The target is the sporulation-specific cell division protein SsgB from Streptomycetaceae.

Target sequence: MPVAVSRPISVTLPESPYPHTPVTGQLRFDPALPYGVGLAFPPRRPGDQDIVWWFGRDLLAEGRHTPSGEGDVRVAPGADGRILVTLGSRTDRAVISAPAETVNAFLADTFAEVPPGTESAHLDLDPGLARLLA

Starting minibinder: MKTPDEIEEELLLEIIGMGSPEEIVLSDEMLGIARREARAALRRRFAGDSPEEISRKLARLDAILDRIAERAAEKRERFLAEFERRRR

Modelled complex:
């Protein structure tokens, strides 16, 4: 039975006022949601909920090698062993610089749990849809 | 007080695993994947229904997903505004 994967990740925000100050986030993968990965950021205030951007695992994987994504999440290789994850529109955006080593290790763990191309076997929406649409 | 539309949205989000206590921002690409998979699952689960019944269920599912997409766009805008404020 596959297990969830999570890994802390230290990122920087190159378009921010503090482009070199590291921010600790978390990469998340749930085998029950096998197509996606989450990039979570801690809340500003203790007790608030984490904020998690949920986007495609394939998008993250492909973006390590070539600019990928046509929507509100775009992933591209950066300089010096970085991967750039851009959130939002082209004019109102956050650019996140992540270490490729951590992204690669995270993805490898997710591929071991749910190999690419096998995602549909782990997704079971039927009981919930029966409840919603009956 | 929640509207019937909001109840449907919350139930579908729970079905696709997005009803956690964490604040979740769904990307456009993930919403597209969710729609593709939910429509395929609907067709399998209700394969015995008439074509008209299946079409009505698909339309209902798409309407719920369209509302979820609108809420996701609002959450993305709020996150970006707050994300910049948190770094100041």
């Amino acid at each position: 039975m596959p297990v969830a994967v999570s890994r802390p990740i230290s990122v920087t925000l190159p378009e921010s006022p503090y482009p070199h100050t590291p921010v600790t986030g978390q990469l998340r993968f749930d085998p029950a949601l096998p197509y996606g990965v989450g990039l979570a950021f801690p809340p500003r205030r203790p007790g608030d909920q984490d904020i998690v951007w949920w986007f495609g695992r394939d998008l993250l994987a492909e973006g390590r090698h070539t600019p990928s994504g046509e929507g509100d999440v775009r992933v591209a290789p950066g300089a010096d062993g970085r991967i750039l994850v851009t959130l939002g529109s082209r004019t109102d955006r956050a650019v996140i610089s992540a270490p490729a080593e951590t992204v690669n290790a995270f993805l490898a763990d997710t591929f071991a749990e749910v190999p690419p191309g096998t995602e549909s076997a782990h997704l079971d929406l039927d009981p919930g849809l029966a409840r919603l649409l009956a | 007080m929640k509207t019937p539309d909001e109840i449907e949205e919350e139930l579908l989000l729970e079905i696709i695993g997005m009803g956690s206590p964490e604040e979740i921002v769904l990307s456009d690409e993930m919403l597209g994947i969710a729609r593709r998979e939910a429509r395929a699952a609907l067709r399998r689960r209700f394969a015995g229904d008439s074509p008209e019944e299946i079409s009505r269920k698909l339309a209902r599912l798409d309407a719920i997903l369209d509302r979820i997409a609108e809420r996701a766009a609002e959450k993305r805008e709020r996150f970006l505004a707050e994300f910049e404020r948190r770094r100041r």

All structures and binding changes described here were computed from predicted interfaces, not measured.

## Mutant 1: position 42

Against the target, L42W made for a worse predicted binder. The binder's Leu42, in its second helix, had rested on Leu133 of the target's C-terminal helix, and tryptophan reached Leu129 and Leu132 as well. The extra contacts did not explain the loss, though the indole may have been too bulky. The starting design remained the baseline.

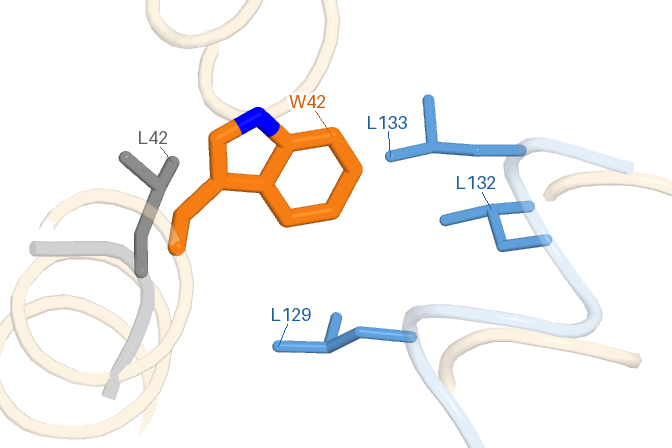
L42W beside target Leu129, Leu132 and Leu133, with the old side chain gray, the new one orange and target residues blue. These views use one predicted model apiece and draw its polar contacts as dashes; the discussion ignores those that don't recur across predictions.

## Mutant 2: positions 23, 57 and 79

Predicted binding, given E23L+K57L+F79I, dropped sharply. In the binder's loop, Leu23 kept the backbone hydrogen bond to target Val52 but lost the one to Asp50. In the third helix, Leu57 only grazed target Leu133, where lysine had packed. Phe79 had lain against target Phe41, Ile51, Trp53 and Leu87, whereas isoleucine just brushed Ile51. Any of these losses could have contributed, and none of the mutations was kept.

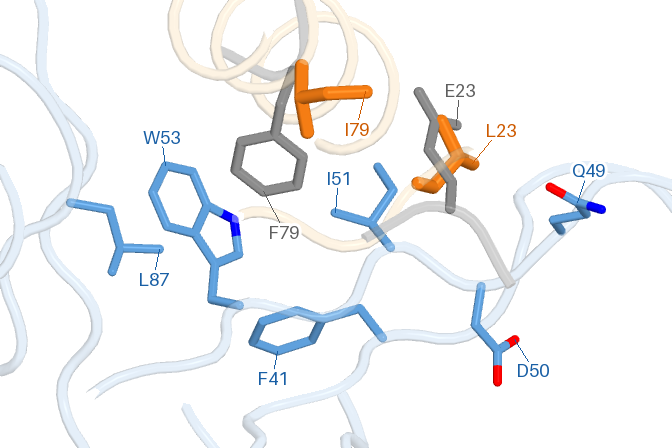
E23L and F79I with target Phe41, Gln49, Asp50, Ile51, Trp53 and Leu87.

## Mutant 3: position 87

The takeaway for R87Y was that modelled binding improved. At the end of the binder's third helix, Arg87 had lain against target Leu13 and Ser16. Tyrosine kept Leu13 and reached Val23 and Phe41, a nonpolar patch that probably suited an aromatic ring better than a charged group. R87Y entered the baseline.

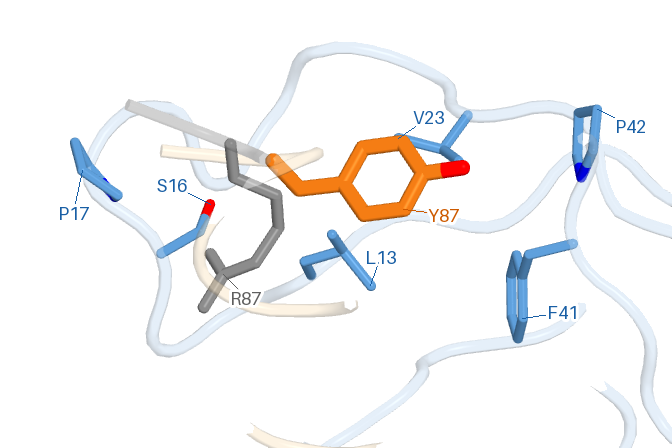
R87Y with target Leu13, Ser16, Val23 and Phe41.

## Mutant 4: positions 12 and 76

L12Y+R76I came out likely looser than the baseline in the prediction. In the binder's first helix, Tyr12 hardly reached target Leu132, on which leucine had packed. In the third, Ile76 still met target Trp53 and Asp72 but lacked arginine's salt bridge to the aspartate. The two effects could not be separated, and the pair was set aside.

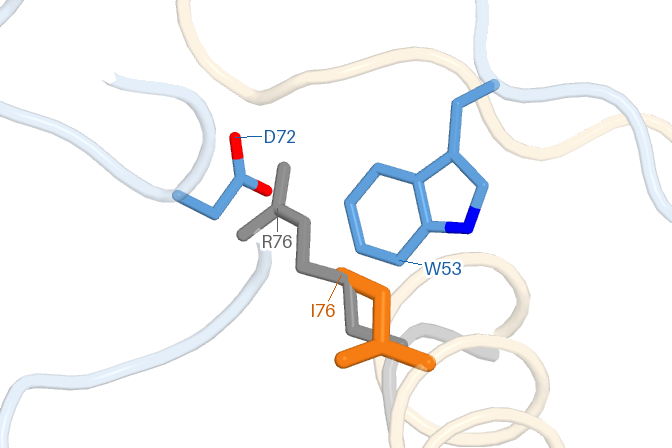
R76I beside target Trp53 and Asp72.

## Mutant 5: positions 28, 80 and 86

Against the target, D28N+L80F+R86W made for a much worse predicted binder. The binder's Asn28 removed a like-charge pairing with target Asp72, and Phe80 added contacts with target Leu87, Gly88 and Ala94. Its Arg86, however, had hydrogen-bonded to the backbone of target Phe41 and Pro42. Tryptophan gave up those bonds and turned toward target Leu13, Val23 and Phe41, possibly competing with the binder's own Tyr87. The baseline stood.

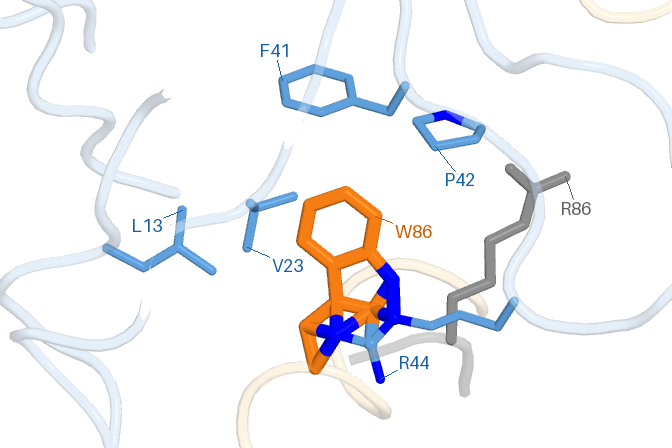
R86W with target Leu13, Val23, Phe41, Pro42 and Arg44, the old binder laid onto the new pose.

## Mutant 6: positions 8, 27 and 80

Computed binding, given E8R+S27K+L80F, fell steeply. The binder's Arg8 lay on target Leu132 as glutamate had. Its Ser27, just past the strand, had bonded to the backbone of target Trp54 through both main chain and side chain, and lysine kept neither bond. Phe80 again reached target Gly88 and Ala94, while the neighbouring Phe79 came off target Phe41 and Leu87. Lost backbone pairing and crowding were both plausible causes, and nothing was carried forward.

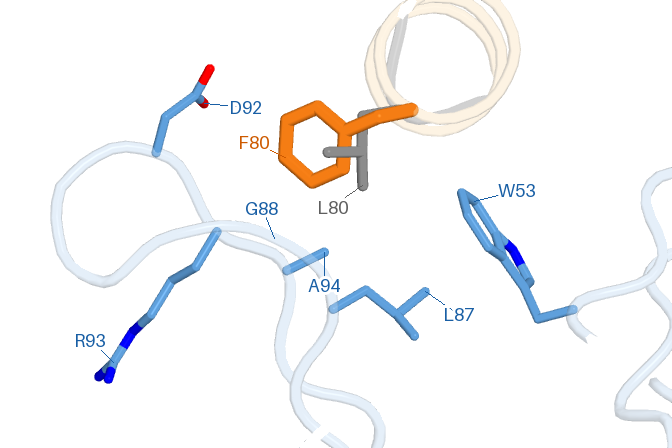
L80F among target Trp53, Leu87, Gly88, Asp92, Arg93 and Ala94.

## Mutant 7: positions 29, 36 and 57

For E29V+R36H+K57L, the upshot was that predicted binding deteriorated badly. Early in the binder's second helix, Glu29 had hydrogen-bonded to the backbone of target Gly56 and lain against Leu59, and valine did neither. His36 lost only a glancing contact with target Tyr35, and Leu57 still packed on target Leu133. Position 29 was the clearest suspect, although K57L had now appeared in two large losses. The baseline was unchanged.

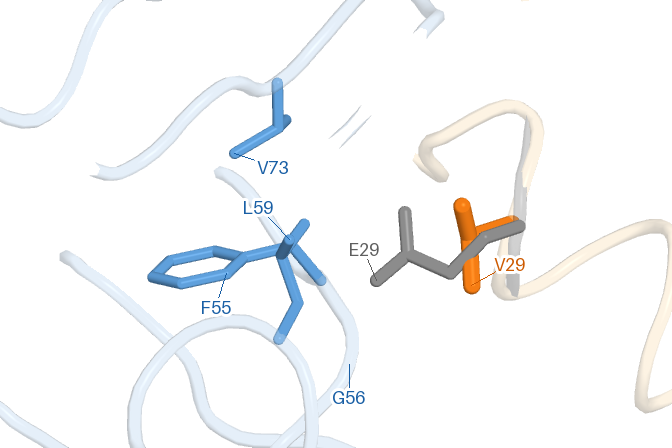
E29V near target Phe55, Gly56, Leu59 and Val73.

## Mutant 8: positions 28, 29 and 37

D28T+E29N+E37A was modelled as probably looser than the baseline. The binder's Thr28 added a hydrogen bond to target Asp72, and Asn29 preserved the contacts with target Gly56 and Leu59. The obvious loss lay farther along the second helix, where Glu37 had hydrogen-bonded to target Tyr35 and packed against it and Leu123. Alanine, short and nonpolar, could do none of this. The mutant was dropped.

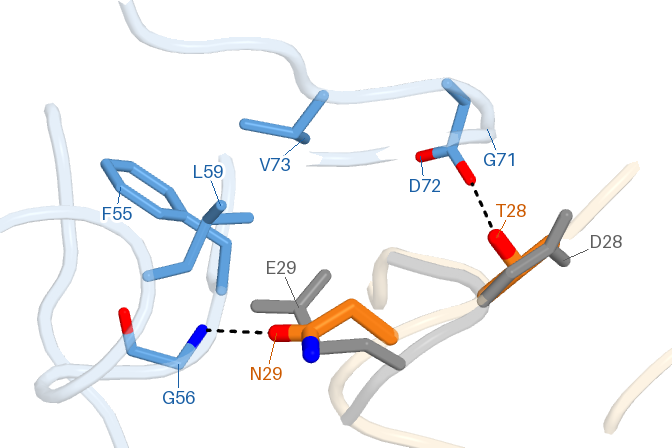
E29N and D28T with target Gly56, Leu59, Asp72 and Val73.

## Mutant 9: positions 36 and 37

Against the target, R36M+E37D gave a weaker binder in the prediction. The binder's Met36 had no stable contact, but arginine had offered little there. Asp37 kept the negative charge yet lost the hydrogen bond to target Tyr35 and only skimmed Leu123 and Leu125. Taken with the alanine result, this suggested that glutamate's reach mattered. Neither mutation was retained.

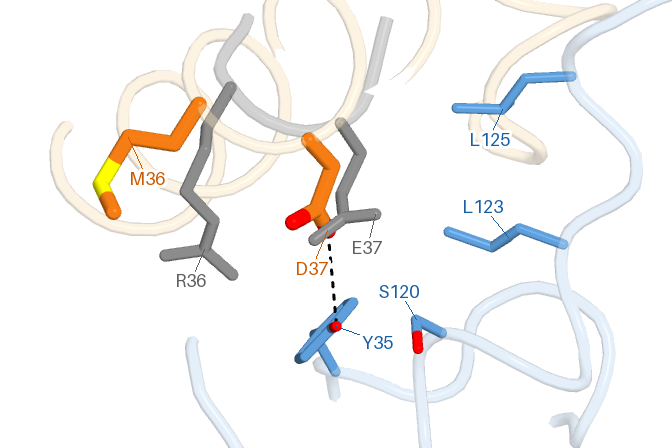
E37D and R36M with target Tyr35, Ser120, Leu123 and Leu125.

## Mutant 10: positions 15, 24 and 64

Predicted binding, given I15Y+I24V+I64L, stayed about level. In the binder's first helix, Tyr15 traded packing on target Leu125 and Leu132 for a hydrogen bond to Arg131. Val24, in the strand, still lay on target Trp54, while Leu64 in the third helix let go of target Leu132. The new polar contact may have offset the lost packing. The baseline was kept.

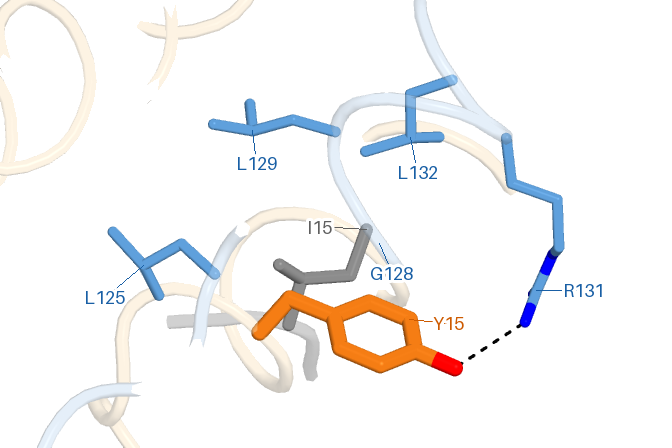
I15Y beside target Leu125, Gly128, Arg131 and Leu132.

## Mutant 11: positions 16, 29 and 83

The takeaway for I16T+E29F+F83A was a severe decline in computed binding. The binder's position 16 was marginal to the interface with either residue. Phe29 lay on target Gly56 but could not hydrogen-bond to it, and lost Leu59. In the third helix, Phe83 had nestled among target Leu13, Phe41, Ala94 and Ile96, and alanine left that hydrophobic site vacant. Both losses probably counted, and the mutant went no further.

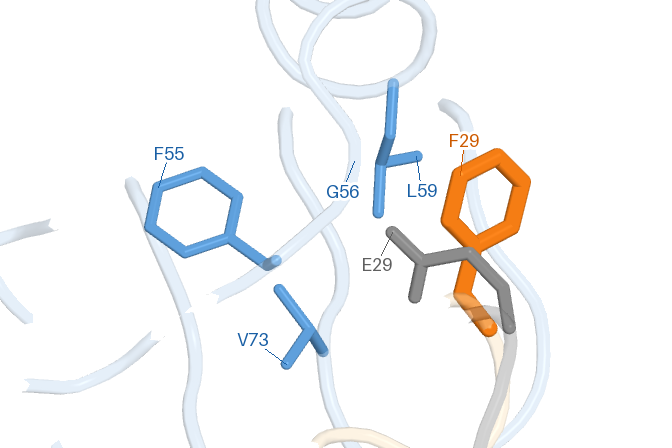
E29F near target Phe55, Gly56, Leu59 and Val73.

## Mutant 12: position 76

R76M was predicted to bind roughly on a par with the baseline. The binder's Met76 gave up the salt bridge to target Asp72 but still packed on it and Trp53, and also reached Gly88. A long, flexible side chain evidently sufficed, so the lost charge alone was unlikely to explain the L12Y+R76I result. Arg76 stayed in the baseline.

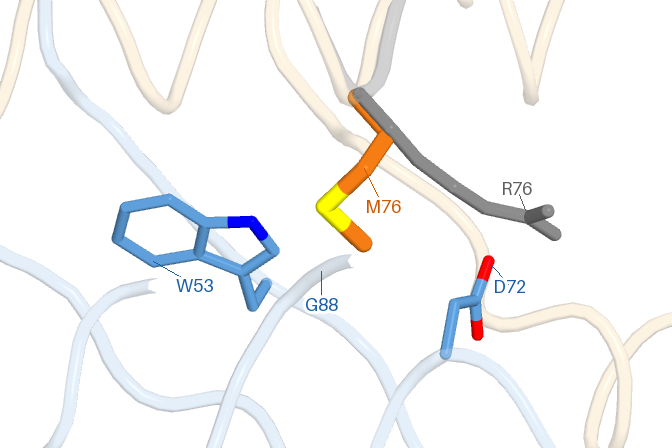
R76M with target Trp53, Asp72 and Gly88.

## Mutant 13: positions 11, 22 and 30

Against the target, L11M+E22P+M30L made for a better predicted binder. The binder's Met11 packed on target Leu132 as leucine had. Position 22 made no lasting contact before or after, though proline may have stiffened the loop leading into the strand. In the second helix, Leu30 kept methionine's contacts with target Tyr35, Gly36 and Phe55 and added Trp54, perhaps fitting this aromatic surface more snugly. No single mutation could be credited, and all three joined the baseline.

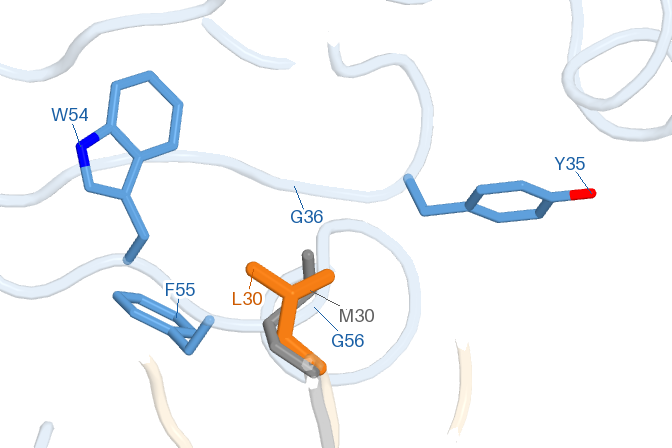
M30L against target Tyr35, Gly36, Trp54 and Phe55.

## Mutant 14: positions 24 and 34

Modelled binding, given I24V+A34M, rose. The binder's Val24 lay on target Trp54 just as isoleucine had. In the second helix, Ala34 had made no steady contact, whereas methionine extended to target Leu33 and Leu123. This new hydrophobic packing was the likelier source of the gain, although it was not tested alone. Both mutations were carried forward.

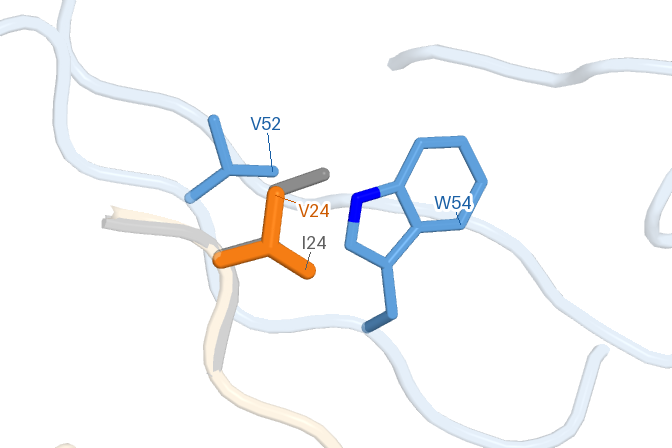
I24V beside target Val52 and Trp54.

## Mutant 15: positions 76, 79 and 88

For R76M+F79V+R88M, the upshot was that predicted binding held steady. The binder's Met76 again lost the salt bridge to target Asp72, and the terminal Met88 settled on target Ser16. Val79 retained target Ile51 and Trp53 but lost Phe41, Val52 and Leu87. The ring at 79 thus seemed dispensable in this setting, which cautioned against blaming F79I alone for the earlier large drop. The baseline did not change.

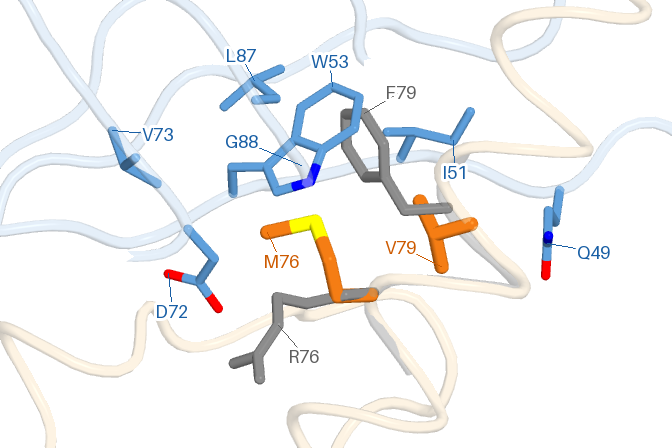
F79V and R76M with target Ile51, Trp53, Asp72 and Leu87.

## Mutant 16: position 77

E77K came out likely level with the baseline in the prediction. Neither glutamate nor lysine at this position in the binder's third helix made stable contact with the target, which probably explained why reversing the charge mattered so little. Glu77 was retained.

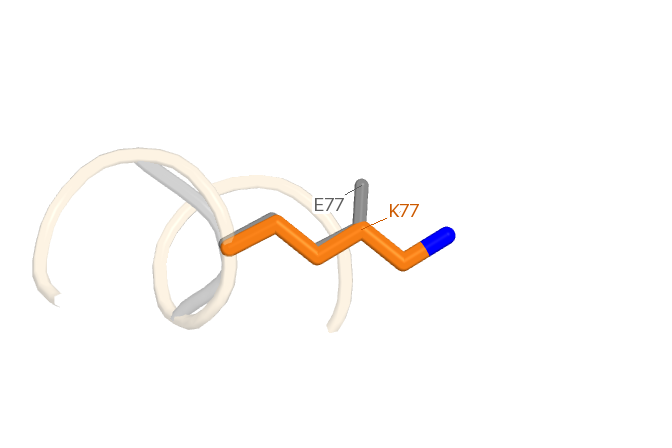
E77K, with no target residue close enough to be drawn.

## Mutant 17: positions 28 and 42

Against the target, D28A+L42V made for an essentially unchanged predicted binder. The binder's Ala28 kept the main-chain hydrogen bond to target Asp72 and shed the like-charge pairing. Val42 only grazed target Leu129 and Leu133, while the binder's Arg44 gained a salt bridge to target Asp126. Gains and losses may have cancelled, but position 42 seemed to tolerate shrinking better than enlargement. The baseline stood.

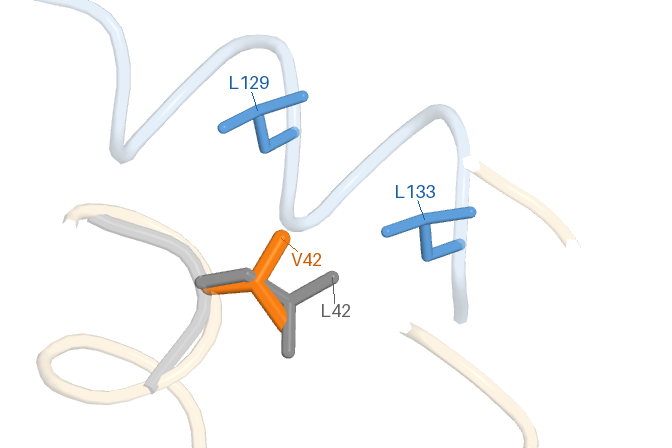
L42V near target Leu129 and Leu133.

## What the target wants from a binder

The best design was mutant 14, carrying L11M+E22P+I24V+M30L+A34M+R87Y. It was predicted to bind far better than the starting design, with a confidently modelled interface.

Final sequence: MKTPDEIEEEMLLEIIGMGSPPEVVLSDELLGIMRREARAALRRRFAGDSPEEISRKLARLDAILDRIAERAAEKRERFLAEFERRYR

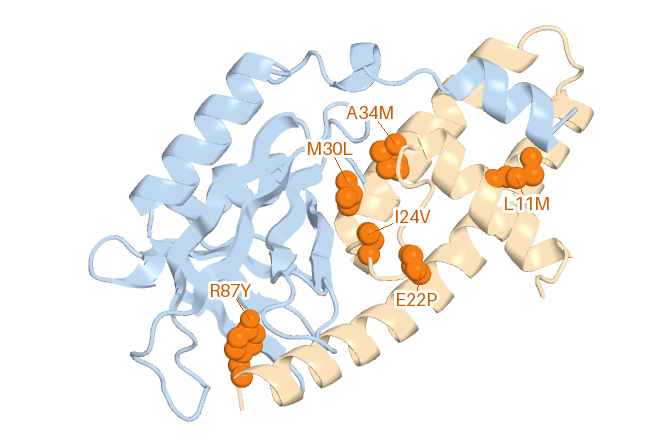
The final complex, with the target pale blue, the binder pale orange and the side chains that differ from the start as orange spheres.

The predictions favored a binder that paired backbone with the target's strand, through binder Val25 and Ser27 to target Val52 and Trp54, and covered the hydrophobic surfaces around it. Binder Phe83 and Tyr87 supplied aromatic rings to the patch at target Leu13 and Phe41, and R87Y was the only gain traceable to one mutation. Flexible or aliphatic hydrophobic side chains suited binder positions 30 and 34, facing target Leu33, Tyr35, Trp54 and Leu123. Binder Met11, Leu12, Ile15, Leu42, Phe46 and Ile64 gave the target's leucine-rich C-terminal helix a nonpolar partner.

Among polar residues, the predictions favored keeping binder Glu37 for its reach to target Tyr35, a hydrogen-bonding side chain at 29 for the target's Gly56 backbone, and Arg86 for the backbone of target Phe41 and Pro42. Charge seemed optional at binder positions 28 and 76, and its sign unimportant at 77, while valine was tolerated at 79.

The predictions argued against tryptophan at binder position 42. On evidence from combined mutations only, they also disfavored phenylalanine at 80, tryptophan at 86, lysine at 27, leucine at 57, hydrophobic residues at 29, and shorter side chains at 37 or 83. Added contacts tended to help where a side chain found a matching nonpolar surface without giving up an existing hydrogen bond or crowding its neighbours.